The binder covers a surface made mostly of loops on a thioredoxin family protein from Micrococcales, where exposed backbone runs between small polar side chains and a hydrophobic patch.

Target: MSEHTLTVLLVPDCPHAAHALDLAQQALVAIGLNATIETLEINDQAQADRLQFAGSPSFHLDGTDLFPTNSPPAIACRVYPTTAGLSGTPDLRDLTDALNAASH

Starting minibinder, 82 residues: NNPRRPLDIILRYEPKKKGKRPKIKVDFYADEDEEIDEEEFEEQLENFLEDFFEDMGVEDKEELKEEALEQFREWYRRNFGQ

Predicted starting complex, target first:
């Protein structure tokens, strides 16, 4: 019943920003999750530290990283393994699986 | 409840600065149960870097690409090699 917030965290001029937002929208529709999508631009290390930002793009549901990592917070690019190889964004299936696990 | 943890790769590209060459640093994080074929993953990483540097318009991409690949080989040997 509660509305969630899905945050797409990005560095300035991230080349994967549009695709990441599209994936976020598709993932919410795929699992039927009631959530607001927002973007957050991360442009300094102090901000990255506070938000546990592990590189662009990252996806947080209600403040929690959907792809937990031991990587220290960084103003950097995040690279995702996918069925088609390495990519700047995750597979839709991986994102929907992570959302489903985090929301239930 | 065990959420899925992908293989995490964090790439930091440092563009040319006054008096300094551009640099690339790549960090790798894998779960202890992850199965990683060195040659297959290196090929995937090379393909990603080729596209990444092309999209960024980097002129010396071959040098930066090789620098990143060597970092992968070193990480792999440390974590999976003998």
């Amino acid at each position: 019943m509660s509305e969630h917030t899905l945050t797409v965290l990005l560095v300035p001029d991230c080349p994967h920003a549009a695709h990441a937002l599209d994936l976020a929208q598709q993932a919410l529709v795929a699992i039927g999750l009631n959530a607001t999508i927002e973007t957050l631009e991360i442009n300094d290390q102090a901000q990255a530290d506070r938000l546990q930002f592990a590189g662009s793009p990252s996806f947080h549901l209600d403040g929690t990283d959907l792809f937990p990592t031991n990587s220290p917070p960084a103003i950097a690019c995040r690279v995702y393994p996918t069925t088609a190889g390495l990519s700047g964004t995750p597979d839709l299936r991986d994102l929907t699986d992570a959302l489903n696990a985090a929301s239930h | 409840n065990n959420p899925r943890r992908p293989l995490d790769i964090i790439l930091r590209y440092e563009p040319k600065k006054k008096g300094k060459r551009p640099k690339i640093k790549v960090d790798f994080y894998a779960d202890e149960d992850e199965e990683i074929d060195e040659e297959e993953f290196e090929e995937q990483l090379e393909n990603f870097l080729e596209d990444f540097f092309e999209d960024m318009g980097v002129e010396d991409k071959e040098e930066l690409k090789e620098e990143a690949l060597e970092q992968f080989r070193e990480w792999y040997r440390r974590n999976f090699g003998q």

Initially, binder Ile9 and Leu11, on the first strand, pair backbone to backbone with target Val79 and Cys77. On the binder's first helix, Phe41, Gln44, Leu45 and Phe48 gather around target Leu86. All structures and outcomes here are computed predictions, not measurements.

For the first candidate, Arg4→Leu with Arg12→Thr, predicted binding strength persists. Binder residue 4 trades a faint contact with target Pro68 for one with Pro81, and residue 12 still only grazes target Ile75 and Ala76. The pose shifts, but the start remains the working design.

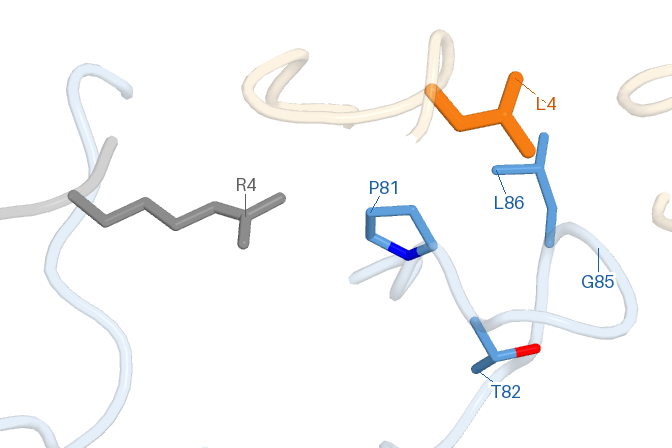
Arg4→Leu near target Pro81 and Leu86, with the old binder overlaid on the new pose (old side chain gray, new orange, target blue). In every panel, a dashed line is a polar contact in that particular model; only those that persist from model to model count as bonds in the text.

In the Arg4→Trp, Ile10→Val and Phe48→Ile candidate, the binder's modelled hold is far weaker. Ile10 had rested against target Ser71 and Arg78, and Phe48 against target Val79, Leu86 and Ser87. Shrinking both may cost packing, but no reliable pose emerges to check that.

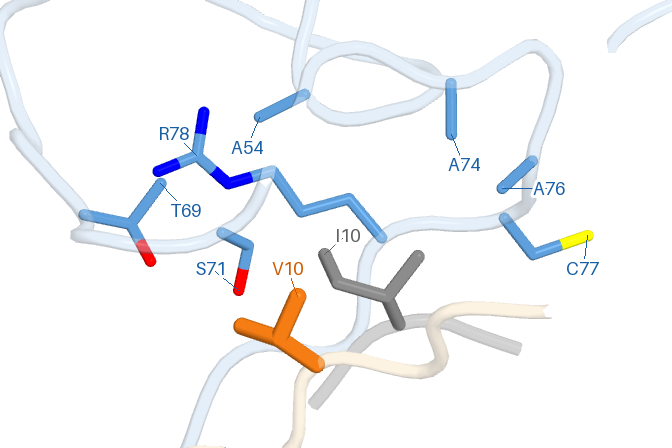
Ile10→Val near target Ser71 and Arg78.

Ile9→Met with Tyr29→Met leaves predicted binding about unchanged. Met9 loses target Leu86 but keeps the backbone bond to Val79, which needs no particular side chain. Met29 retains target Ser71 and adds Asn70. Neither edit is kept.

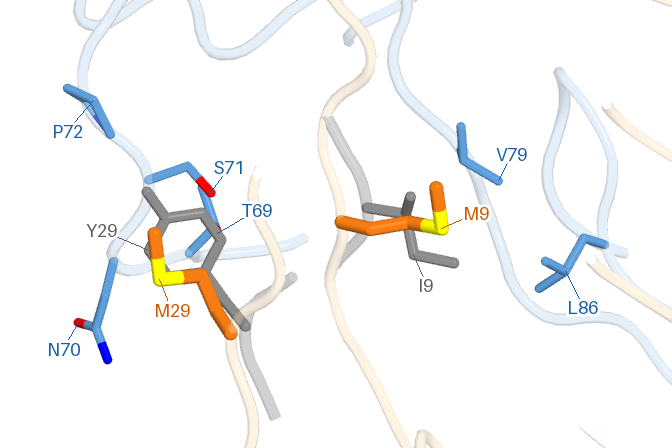
Ile9→Met and Tyr29→Met with target Asn70, Ser71, Val79 and Leu86.

Once Ile10→Gln and Ala30→Val are in the sequence, expected affinity is far higher, and this becomes the working design. Gln10 stays against target Ser71 and hydrogen-bonds to the backbone of Ala54 and Pro72, which isoleucine's side chain cannot do. Val30 merely brushes target Asn70, while binder Asp8 and Asp31 gain hydrogen bonds to that residue. Glutamine satisfying exposed backbone is the likelier cause, though the edits are not separated.

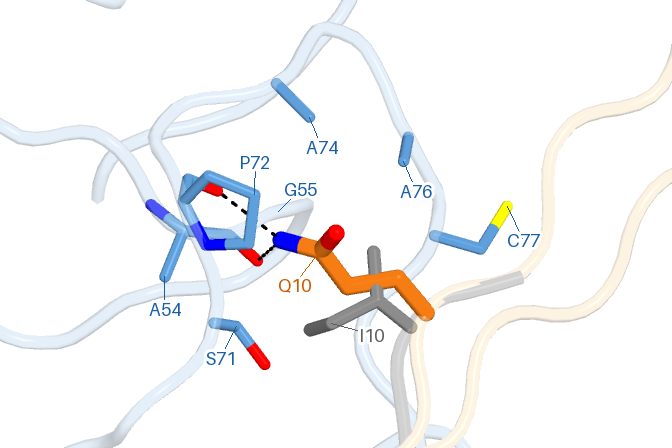
Ile10→Gln among target Ala54, Ser71 and Pro72.

With Leu11→Val and Arg12→Thr, computed binding strength holds steady, and the working design stays. Val11 preserves the backbone bond to target Cys77, while Thr12 loosens the contact arginine made with target Ala76, apparently at little cost.

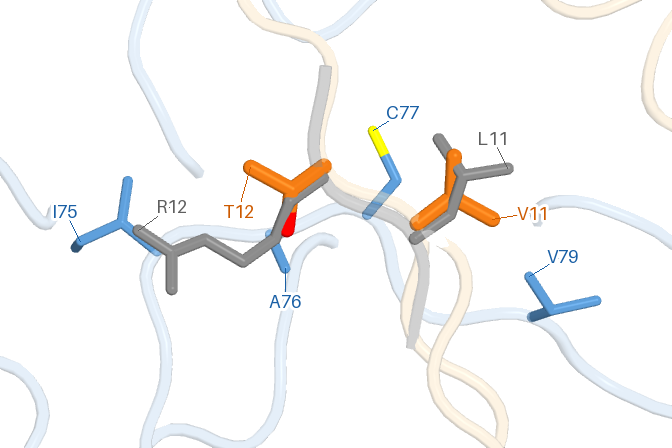
Leu11→Val and Arg12→Thr beside target Ile75, Ala76 and Cys77.

In the Asn2→Ser, Leu11→Val and Asp31→Lys candidate, the predicted hold is stronger, and all three edits carry forward. Residue 31 exchanges its hydrogen bond to target Asn70 for one to the Pro68 backbone, plausibly through lysine's longer reach. Ser2 skims target Asp94, and Val11 pairs as before. Binder Arg12 and Asp55 also pick up target Ile75 and Pro15, respectively, so the credit is hard to assign.

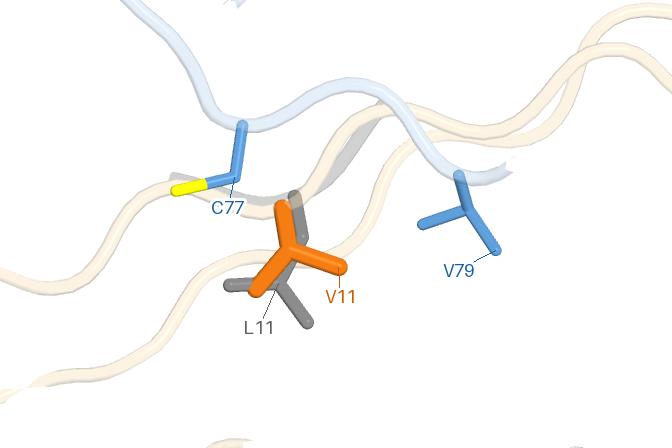
Leu11→Val beside target Cys77 and Val79.

Leu45→Tyr with Phe52→Leu greatly weakens modelled binding. Tyr45 hardly reaches target Leu86, where leucine sat snugly, and binder Ile9 loses that contact too. Leu52 still meets target Cys77. A bulky polar ring may disturb the hydrophobic cluster, though losing the ring at 52 could also matter.

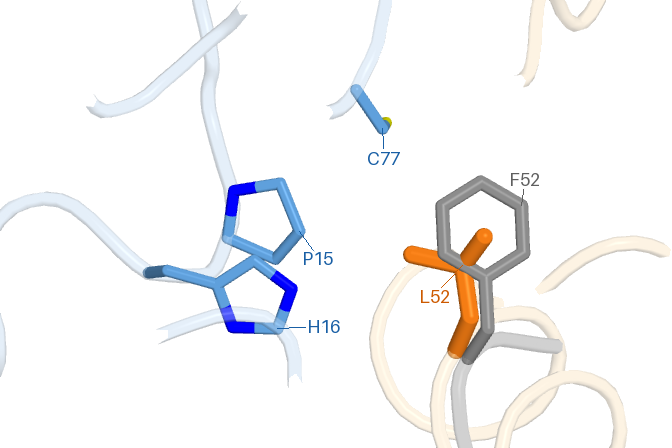
Phe52→Leu near target Pro15, His16 and Cys77.

Once Lys31→Glu and Phe48→Thr are in, predicted affinity is far lower. Thr48 touches target Leu86 and hydrogen-bonds to its backbone, but gives up Val79 and Ser87. Glu31 cannot donate lysine's bond to target Pro68. The new polar contact seems a poor exchange for these losses.

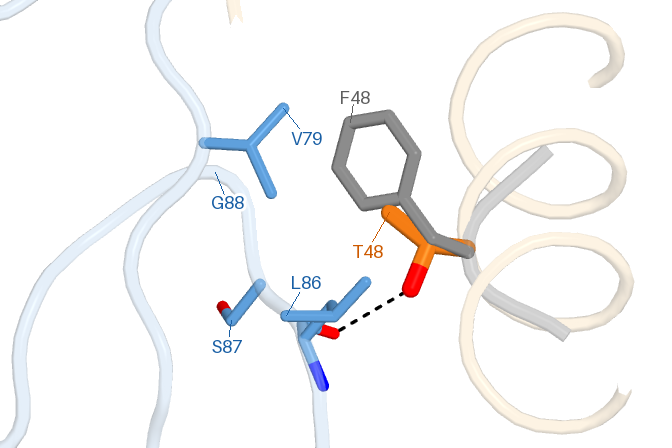
Phe48→Thr near target Val79, Leu86 and Ser87.

For the Gln10→Val and Lys31→His candidate, computed binding strength shrinks. Valine forfeits the bonds to target Ala54 and Pro72, leaving only glancing contacts, while residue 31 switches from target Pro68 to Asn70. This fits the idea that position 10 benefits from length and a polar tip.

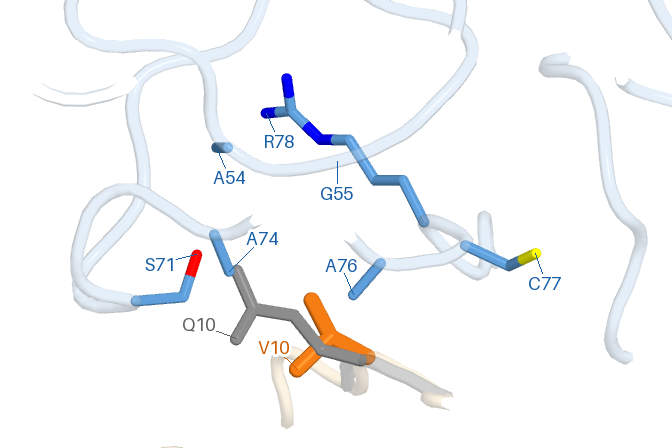
Gln10→Val among target Ala54, Ser71 and Ala76.

In the Asp8→Glu and Phe48→Arg candidate, the expected hold is far weaker. Asp8 had hydrogen-bonded to target Thr69 and Asn70, and Phe48 had covered the hydrophobic patch. An overlong acid or a charge on that patch could be responsible, but the new pose is too uncertain to say.

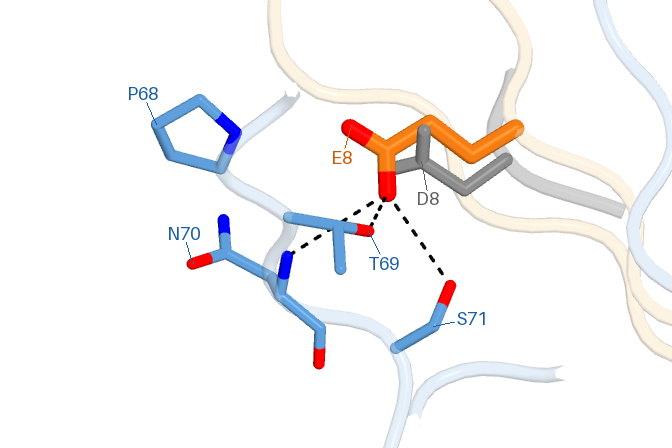
Asp8→Glu beside target Thr69 and Asn70.

Arg4→Leu with Asp55→Leu strengthens predicted binding, and both join the working design. Residue 55 lies against target Pro15 before and after, and leucine probably suits that nonpolar ring better than a carboxylate does. Residue 4 has no stable contact either way, but its neighbor Arg5 gains a salt bridge to target Asp94.

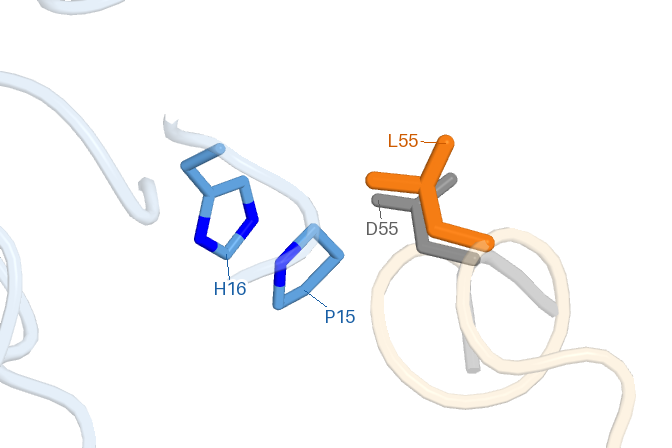
Asp55→Leu beside target Pro15 and His16.

With Asp8→Asn and Gln10→Ile in place, modelled affinity is far lower. Asn8 hydrogen-bonds to target Thr69, Ser71 and Arg78 but releases the Asn70 backbone. Ile10 leans on target Arg78, without glutamine's bonds to Ala54 and Pro72. Bonds to the target's backbone again look hard to replace.

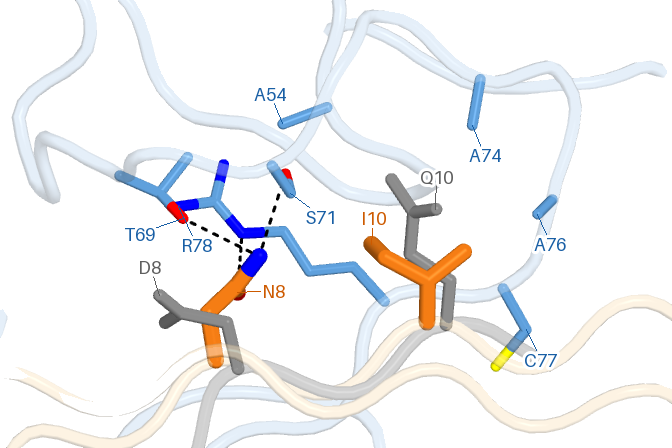
Asp8→Asn and Gln10→Ile with target Ala54, Thr69, Ser71 and Arg78.

For Lys31→Glu with Met56→Phe, predicted binding strength drops. Phe56 keeps target Pro15 and adds Cys77, so extra contact is no guarantee of a gain. Lys31 by now only grazes the target, as does Glu31, but binder Val30 loses its backbone bond to target Asn70. The charge reversal may unsettle this binder loop.

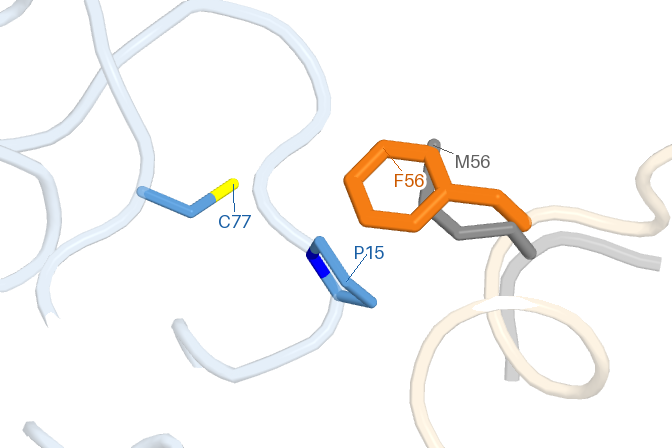
Met56→Phe near target Pro15 and Cys77.

In the Pro3→Ser and Phe41→Val candidate, the computed hold is stronger, and both edits are kept. Neither new residue contacts the target steadily. Binder positions 41 and 45 actually let go of target Leu86, while binder Leu4 settles onto Gly85 and Leu86. Perhaps removing proline frees the N-terminal loop and the smaller valine makes room for it.

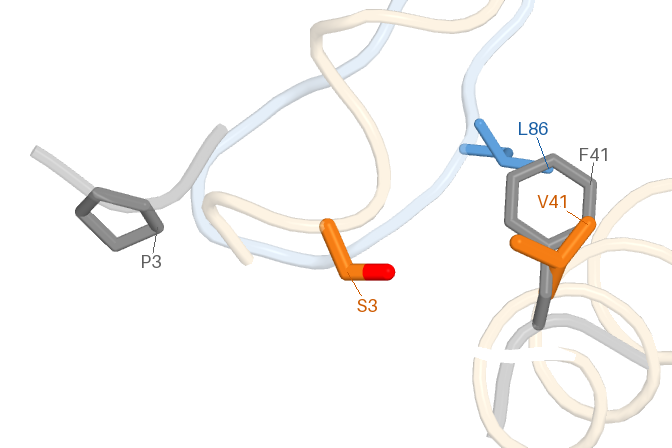
Phe41→Val and Pro3→Ser with target Leu86.

Leu4→Ile with Asp8→Tyr weakens predicted binding. Ile4 keeps target Leu86 but loses Gly85, and Tyr8 lies against target Thr69 and Asn70 without aspartate's hydrogen bonds. Either the altered branching or the missing bonds could explain it.

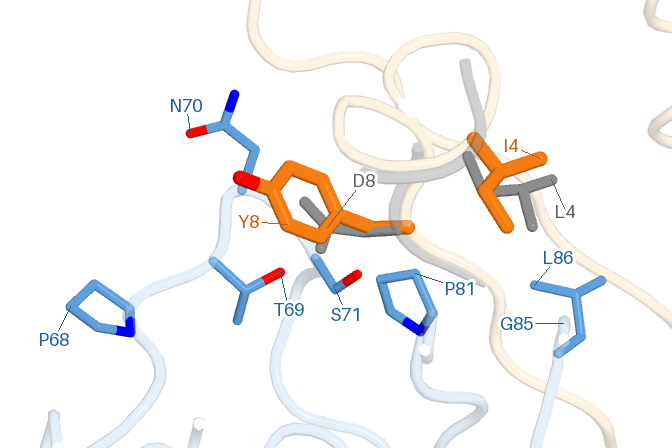
Asp8→Tyr and Leu4→Ile with target Thr69, Asn70, Gly85 and Leu86.

Once Arg12→Thr and Pro22→Gly are in, expected affinity is about the same, and neither is adopted. Thr12 only skims target Ile75 and Ala76, where arginine made fuller contact, suggesting that this packing adds little. Residue 22 has no lasting contact in either form.

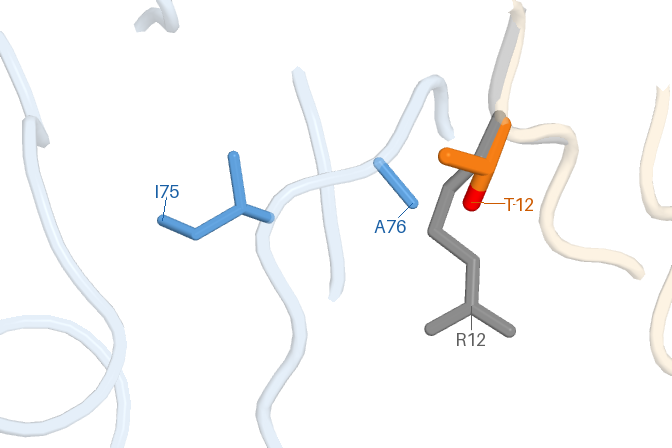
Arg12→Thr beside target Ile75 and Ala76.

For Gln44→Ala with Asp51→Glu, modelled binding strength is essentially unchanged, so the working design stands. Alanine still reaches target Leu86, which suggests glutamine's amide is dispensable, and neither acid at 51 engages the target.

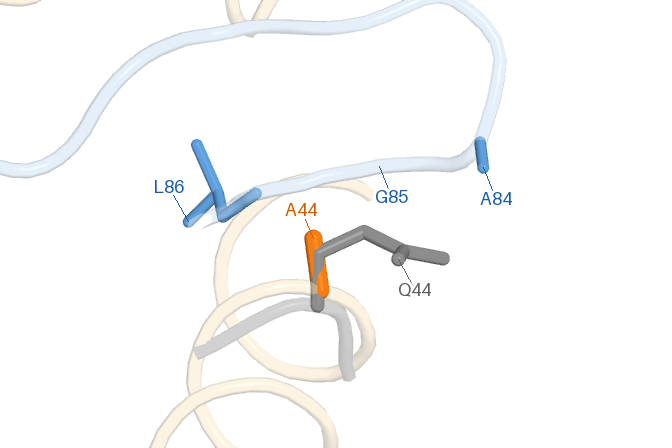
Gln44→Ala near target Ala84, Gly85 and Leu86.

The best design overall, predicted to bind far better than the start and with a confidently modelled interface, carries Asn2→Ser, Pro3→Ser, Arg4→Leu, Ile10→Gln, Leu11→Val, Ala30→Val, Asp31→Lys, Phe41→Val and Asp55→Leu.

Its sequence: NSSLRPLDIQVRYEPKKKGKRPKIKVDFYVKEDEEIDEEEVEEQLENFLEDFFELMGVEDKEELKEEALEQFREWYRRNFGQ

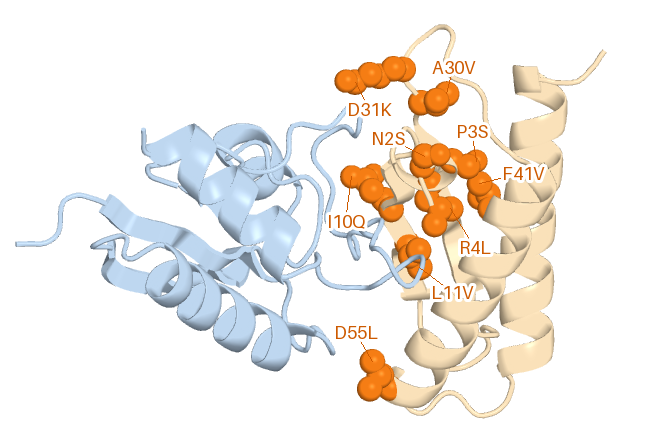
The whole final complex, with the target pale blue, the binder pale orange and side chains changed from the start as orange spheres.

For this target, the predictions favor a binder strand whose positions 9 and 11 pair with the backbone of target Val79 and Cys77. That strand does best with polar side chains that reach more backbone: aspartate at 8 for target Thr69 and Asn70, and glutamine at 10 for target Ala54 and Pro72. Around it, they favor nonpolar cover, with binder Phe48 and Leu4 over the target's Leu86 patch and binder Phe52, Leu55 and Met56 around target Pro15. Binder positions 12 and 44 tolerate smaller residues.

Because the edits come in groups, the warnings are inferences. The predictions argue against hydrophobic residues at binder position 10, replacing Asp8 or Phe48, glutamate at 31, and tyrosine at 45 together with leucine at 52.